# Minibinder replacements against a Weissella cibaria effector binding domain

The surface covered by the binder combines helices, strands and loops, with aromatic and aliphatic side chains set among polar ones. It belongs to an effector binding domain-containing protein from Weissella cibaria, and the binder is an 89-residue helical miniprotein.

Target sequence: MAYTIKNMEVFTVLGIGTQLIAEQNENFYAEIARQKGAHVSNSQNALARLTKNANSDETYYVNEAVNGEMWYYVGVASDDAAASDVREIVFPAGKYLVISDQADSRAALSGQLEGQAFGQVLPNLDDFAYVGGPNAVVIKNNQSNQITGEIIIPVVAK

Starting binder: GLSLYDQFKEVALKVYRENKEEKQKRSDEARLGVKQLEKLKANADKPMTKESFDAFTADHQLIAILMGLASKEDRKKLRKLMKKIKKEN

Backbone model:
Amino acid sequence: MAYTIKNMEVFTVLGIGTQLIAEQNENFYAEIARQKGAHVSNSQNALARLTKNANSDETYYVNEAVNGEMWYYVGVASDDAAASDVREIVFPAGKYLVISDQADSRAALSGQLEGQAFGQVLPNLDDFAYVGGPNAVVIKNNQSNQITGEIIIPVVAK
Amino acid sequence: GLSLYDQFKEVALKVYRENKEEKQKRSDEARLGVKQLEKLKANADKPMTKESFDAFTADHQLIAILMGLASKEDRKKLRKLMKKIKKEN
């Protein structure tokens, strides 16, 4: 499984969030994916407003644990102050695990990248650890049938 | 004897307890990871079933945090247990 460790400077994502809540049953993973997809769909108008002053044409799909709660954000990198109902998510300066891939849809790409990073690479990585903090799938806003993106995950040395 | 699921639970709880005690000596980053594992403590007194194991391990970020906080020895135990569970299922 190909990955890189990249040094990144601090940056901020302005994102529209929702709490992910799913019962522990056989459908847990599918329900989380459904809620993520619904949130992306419901956020399109607000996202369009945020994109106006974004630092890039990339969309950030952020996972963040807040007090043990699962939160999911859709947003853009921006130096603007957050308006109401928009969260400022600070990605700290430091080392990041980065994996790139492509897929036919945002949902498929996100599932592939998250599964590869959290399900395969990080649990078997001896030199670095993910111990929390916001992580994101990052996708360029384009019109092609093939979507390319990357997952970025803050890591610390062991 | 403990089921494979309960053996997994006990190692995961050990990782949680050790890191909770070390939290006062650790960086701010590790505090977030320990807080995520509190979900495991909330159900510590219940037997782990196939259903609860599948739900816990479906949260891949939680598993990555568990492995990241675990000692080298406990990571090996957890990997072995998960492999055995997958093989038997």

Every structure and binding outcome here is computed, and none is measured. Each candidate is made from, and compared with, the best design so far, called the incumbent. The first incumbent is the starting binder, which has no reliable predicted position on the target.

## L32I, G33I and R79M

Set against the incumbent, the L32I, G33I and R79M variant is predicted to bind less well. The replacements add branched hydrophobic groups to binder helix 2 and remove a charge from helix 5. Neither design docks reliably, so contacts cannot explain the decline.

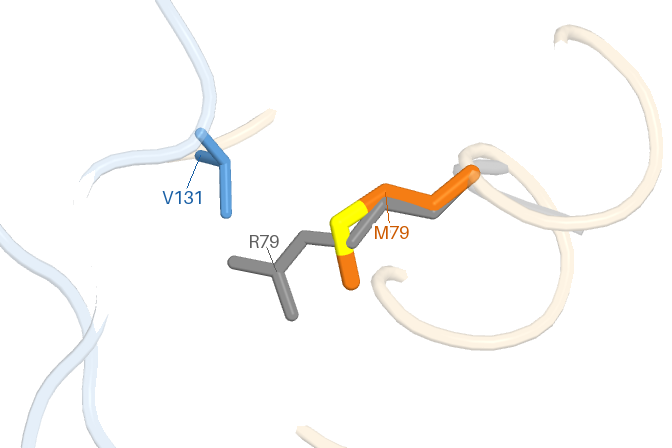
R79M near target V131, with the old binder laid onto the new pose, the old side chain gray, the new one orange and target residues blue. Throughout, dashed lines are the polar contacts of just the one model drawn; some don't hold up in repeat predictions, and the text doesn't count them.

## A55Q

A55Q leaves predicted affinity about as it is. A longer, polar side chain in binder helix 3 produces no settled binding mode, and the incumbent stays.

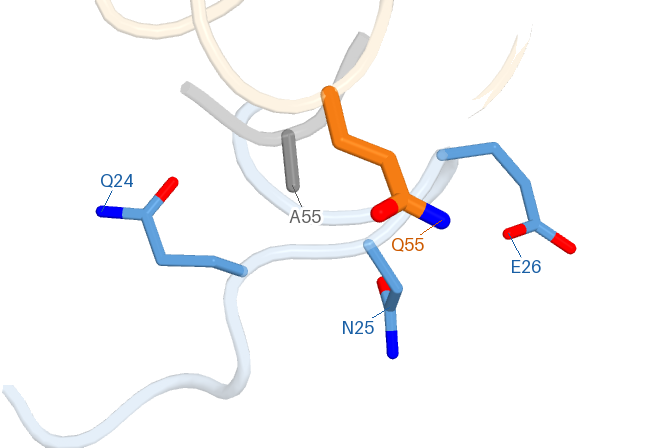
A55Q with target Q24, N25 and E26.

## E29R, Q61R and R79L

Should the binder carry E29R, Q61R and R79L, its affinity is expected to fall. Helices 2 and 4 gain arginines while helix 5 loses one. Docking remains uncertain, and no single replacement can be blamed.

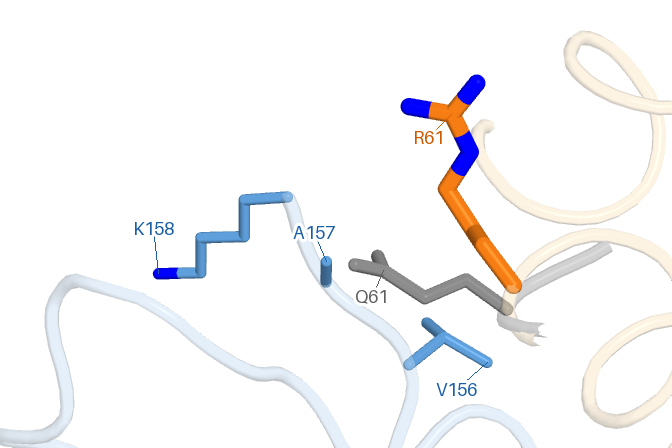
Q61R near target V156, A157 and K158, with the old binder laid onto the new pose.

## R79S

The R79S replacement spares predicted affinity and is not retained. With no defined interface before or after, shortening this helix 5 side chain says little about its role in a docked binder.

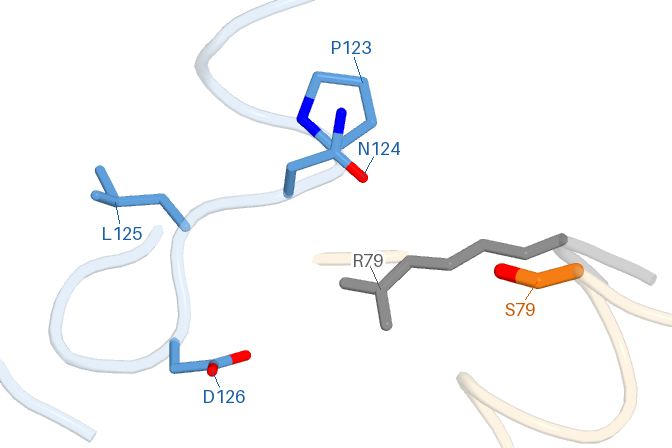
R79S with target P123, N124, L125 and D126.

## R75W

R75W seems to help modelled binding, and this candidate becomes the incumbent. The binder now docks in a defined way. Its new helix 5 tryptophan donates a hydrogen bond to the backbone of target P123 and rests against target N124 and D126. A broad, rigid ring with an NH donor probably anchors this helix end better than a flexible arginine.

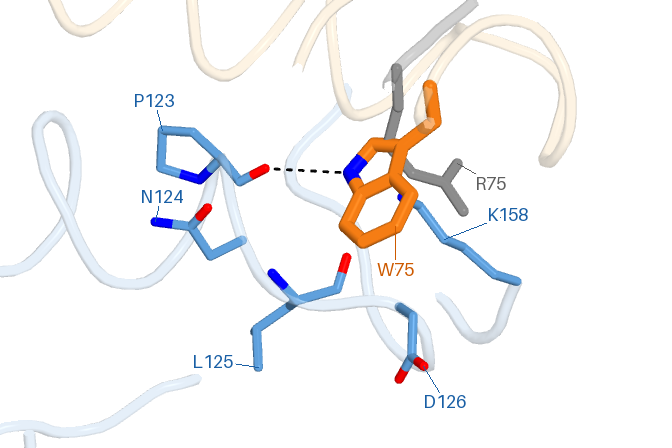
R75W with target P123, N124, L125, D126 and K158.

## R79D

Engineered into the incumbent, R79D loosens predicted binding. In the docked design, binder R79 hydrogen-bonds to target N124, and with aspartate the docking becomes uncertain again. The short, acidic side chain probably cannot supply that bond and may be repelled by target D126.

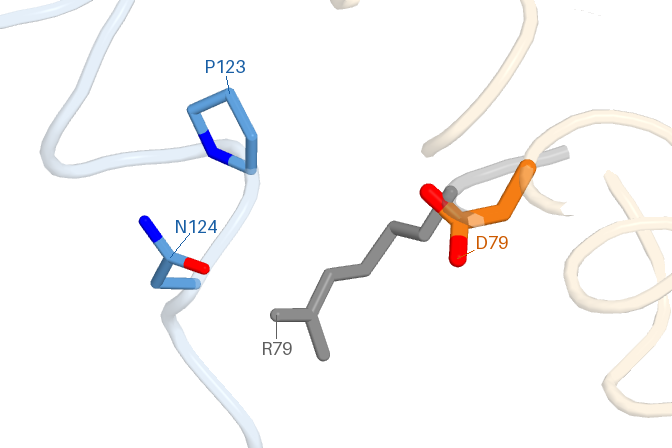
R79D with target P123 and N124.

## K35Y

The K35Y variant is computed to be inferior to the incumbent in binding. Binder K35, in helix 2, lies against target loop residue N67, whereas the tyrosine variant has no dependable placement. A stiff ring may fit this polar loop less readily than lysine's slender chain.

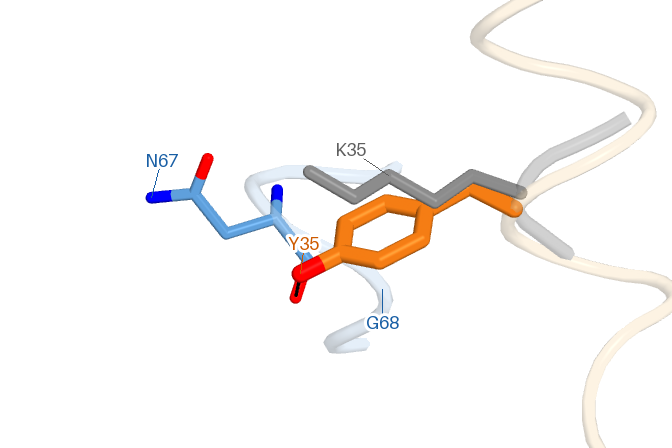
K35Y with target N67 and G68.

## M67I

M67I weakens predicted affinity. Binder M67, in helix 4, reaches target P123, but isoleucine keeps no consistent contact. Binder A55, H60 and A64 also lose their contacts with target N25, F118 and L122, respectively. The shorter, branched side chain seems unable to span the gap.

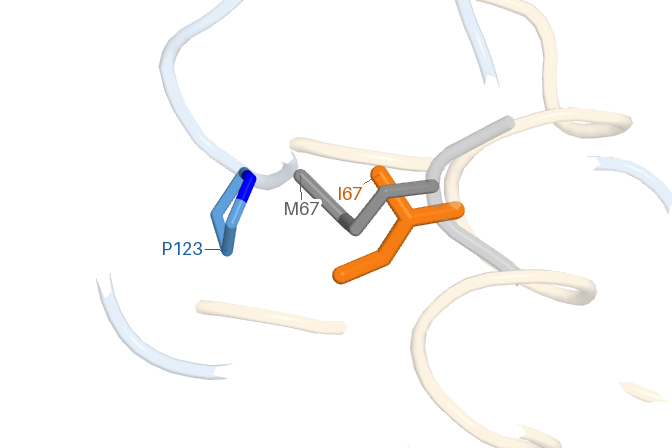
M67I with target P123.

## K72E

With K72E, the binder's affinity is expected to drop. Neither residue at this helix 5 position touches the target consistently, yet binder K35, A64 and W75 lose contact with target N67, L122 and N124, respectively. The effect looks indirect, perhaps through repulsion from target D126.

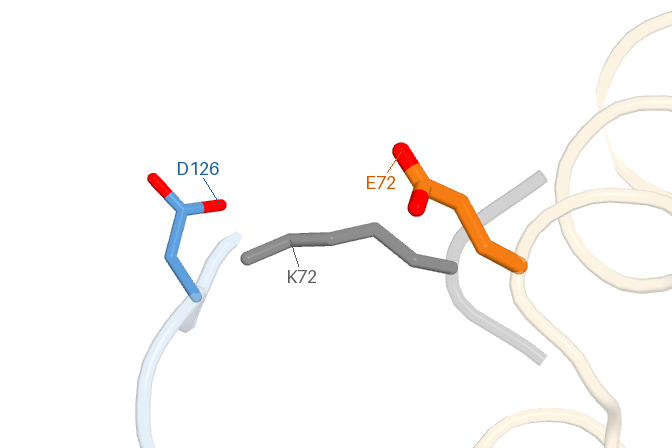
K72E with target D126.

## A64S

The A64S replacement compromises predicted affinity. Binder A64, in helix 4, sits against target L122, and serine leaves the binder without a clear binding mode. A hydroxyl is probably costly to bury on this hydrophobic patch.

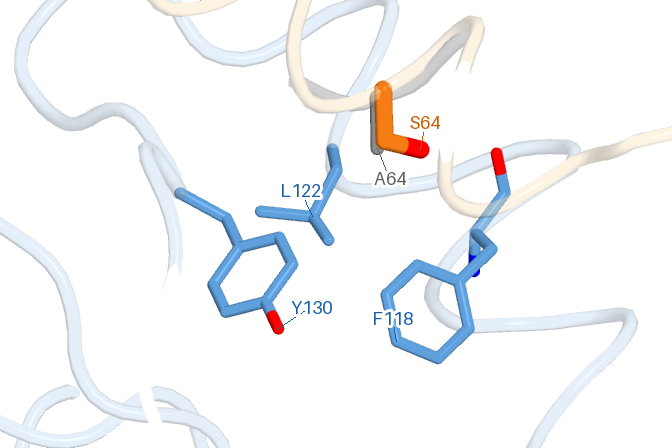
A64S with target F118, L122 and Y130.

## F56L

F56L seems to hurt modelled binding badly, and reliable docking disappears. Binder F56, in helix 3, has no lasting target contact, so the interface does not explain the loss. Its ring may support the binder's own fold.

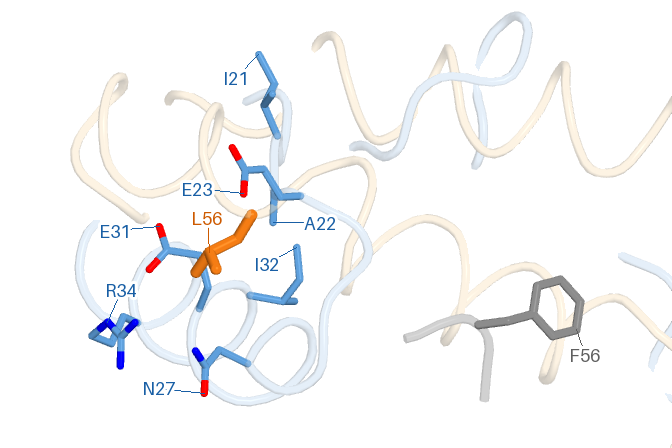
F56L near target I21, A22, E23 and N27, with the variant laid onto the earlier design's pose.

## A58S, Q61E and M67F

Introduced together, A58S, Q61E and M67F greatly tighten predicted binding, and all three enter the incumbent. In helix 4, binder Q61 contacts target N63 and F118 and hydrogen-bonds to N135. Glutamate keeps the F118 and N135 interactions, gives up N63, and both touches and hydrogen-bonds to target Y130. A carboxylate is a good acceptor for tyrosine and asparagine donors.

Binder F67 meets target P123 as methionine did, now with an aromatic ring, a common partner for proline. Binder position 58 only grazes target N25, F28 and Y29 with either residue. The gain cannot be assigned to any one replacement.

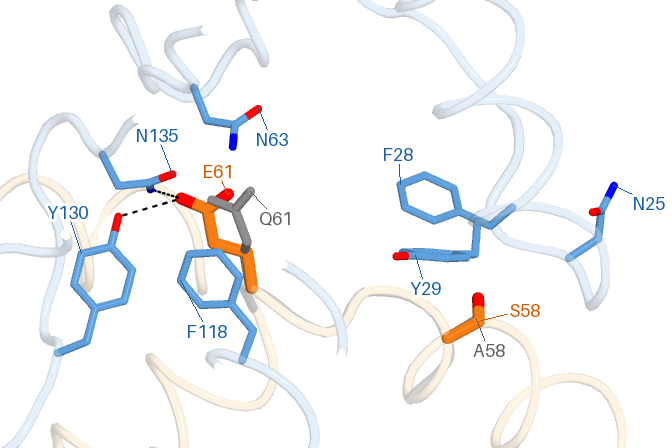
Q61E and A58S with target N25, F28, Y29, N63, F118, Y130 and N135.

## H60G

Compared with the incumbent, the H60G variant is predicted to bind more weakly. Binder H60, in helix 4, covers target F118 and G119, while glycine merely brushes F118. Binder E61 also gains a hydrogen bond to target N63 but loses its hold on Y130. Removing the ring probably leaves a gap, and glycine may loosen the helix.

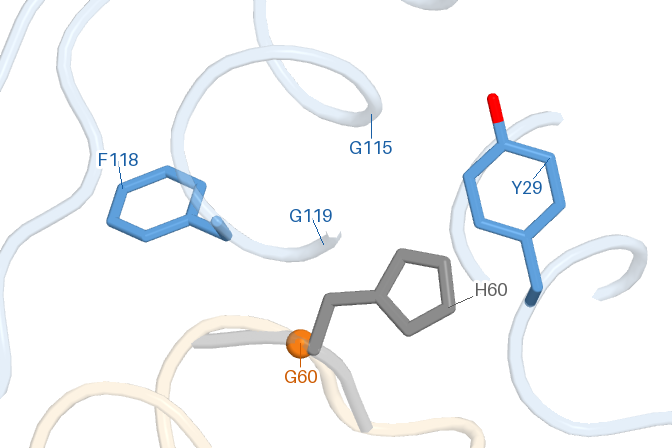
H60G with target Y29, G115, F118 and G119.

## K35R

K35R sharply weakens predicted affinity. Binder K35 lies along target N67, and arginine hydrogen-bonds to that residue instead. The contacts do not account for so large a loss, though a bulky end group may suit this spot poorly, as with tyrosine.

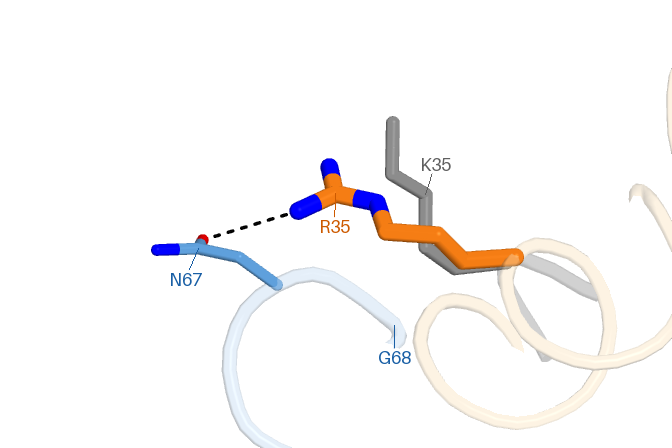
K35R with target N67 and G68.

## F67L

If the binder carries F67L, its affinity is expected to decline. Leucine still touches target P123, and binder R79 gains a hydrogen bond to that residue's backbone. However, binder H60, A64 and W75 lose contact with target G119, F118 and D126, respectively. The larger ring seems to seat the surrounding interface better.

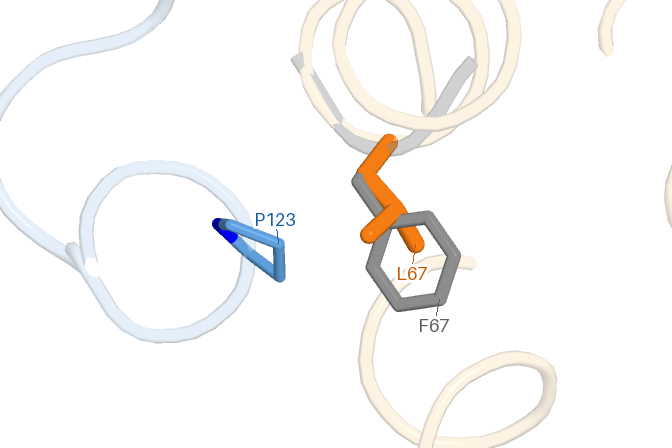
F67L with target P123.

## A64V

The A64V replacement reduces predicted affinity. Valine keeps alanine's contacts with target F118 and L122 and adds P123 and Y130. Meanwhile, binder H60 leaves target G119, and binder W75 loses both its backbone hydrogen bond to P123 and its contact with N124. The extra bulk probably pushes these neighbours off the surface.

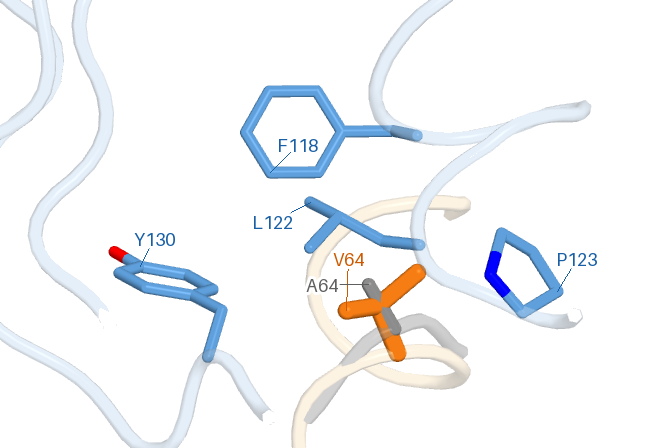
A64V with target F118, L122, P123 and Y130.

## L32I

L32I appears to help modelled binding and joins the incumbent. Both side chains, in binder helix 2, only skim target A65 and G133, so contacts do not explain the gain. Its earlier appearance came with G33I and R79M in an undocked binder, which could not reveal its own effect.

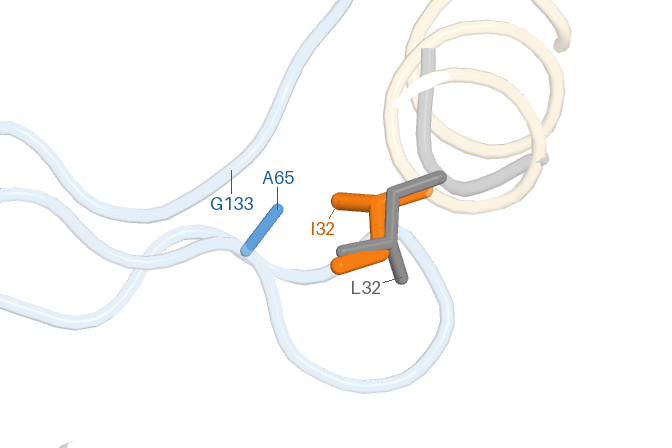
L32I with target A65 and G133.

## A55Q, D59N and W75R

Built into the incumbent, A55Q, D59N and W75R greatly loosen predicted binding, and the docking becomes unreliable. In the incumbent, binder A55 touches target N25, loop residue D59 touches target F28, and W75 engages target P123, N124 and D126. Undoing the replacement that first gave a defined interface is a plausible cause, but this candidate does not separate the three.

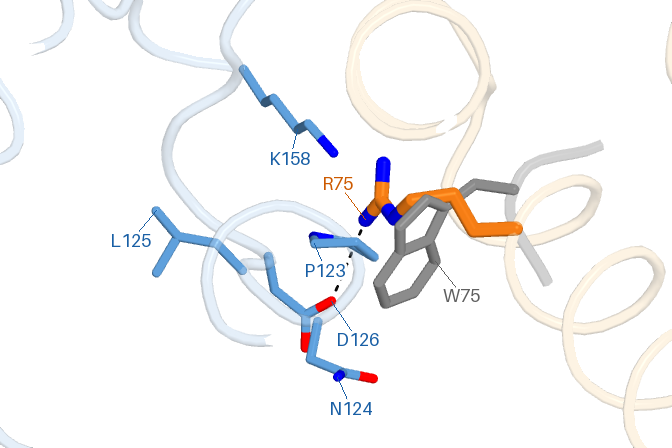
W75R with target P123, N124, L125, D126 and K158.

## Final design

The best design carries L32I, A58S, Q61E, M67F and R75W. It is predicted to bind far better than the starting binder, with a well-defined interface.

Final binder: GLSLYDQFKEVALKVYRENKEEKQKRSDEARIGVKQLEKLKANADKPMTKESFDAFTSDHELIAILFGLASKEDWKKLRKLMKKIKKEN

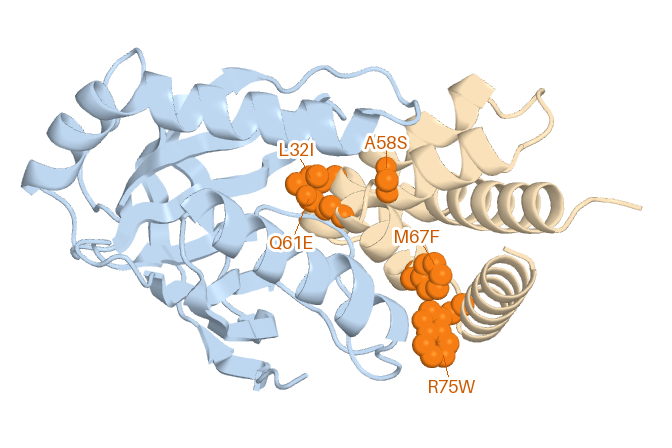
The final complex, with the target pale blue, the binder pale orange and side chains that differ from the start as orange spheres.

## What the target wants from a binder

The predictions favor a close fit of binder helix 4 against target F118, G119, L122 and P123. That means a ring such as histidine at binder position 60, a small nonpolar alanine at 64 and phenylalanine at 67. Binder E61 hydrogen-bonds to target Y130 and N135, although it was never tested alone. Binder I65 and L69 extend the hydrophobic contact to target V131.

At the end of the target helix, the models favor tryptophan at binder position 75, bonded to the P123 backbone, and arginine at 79, bonded to N124. In helix 2 they prefer isoleucine at 32 and lysine at 35, the latter beside target N67 and G68. Binder E29, A30, Q36, A55 and D59 supply further contacts.

The predictions argue against glycine at binder position 60, added polarity or bulk at 64, branched aliphatic residues at 67, tyrosine or arginine at 35, and acidic residues at 72 or 79. They also favor keeping F56, despite its lack of steady target contact. An added contact or hydrogen bond is not enough to improve predicted binding, especially when neighbouring residues lose theirs.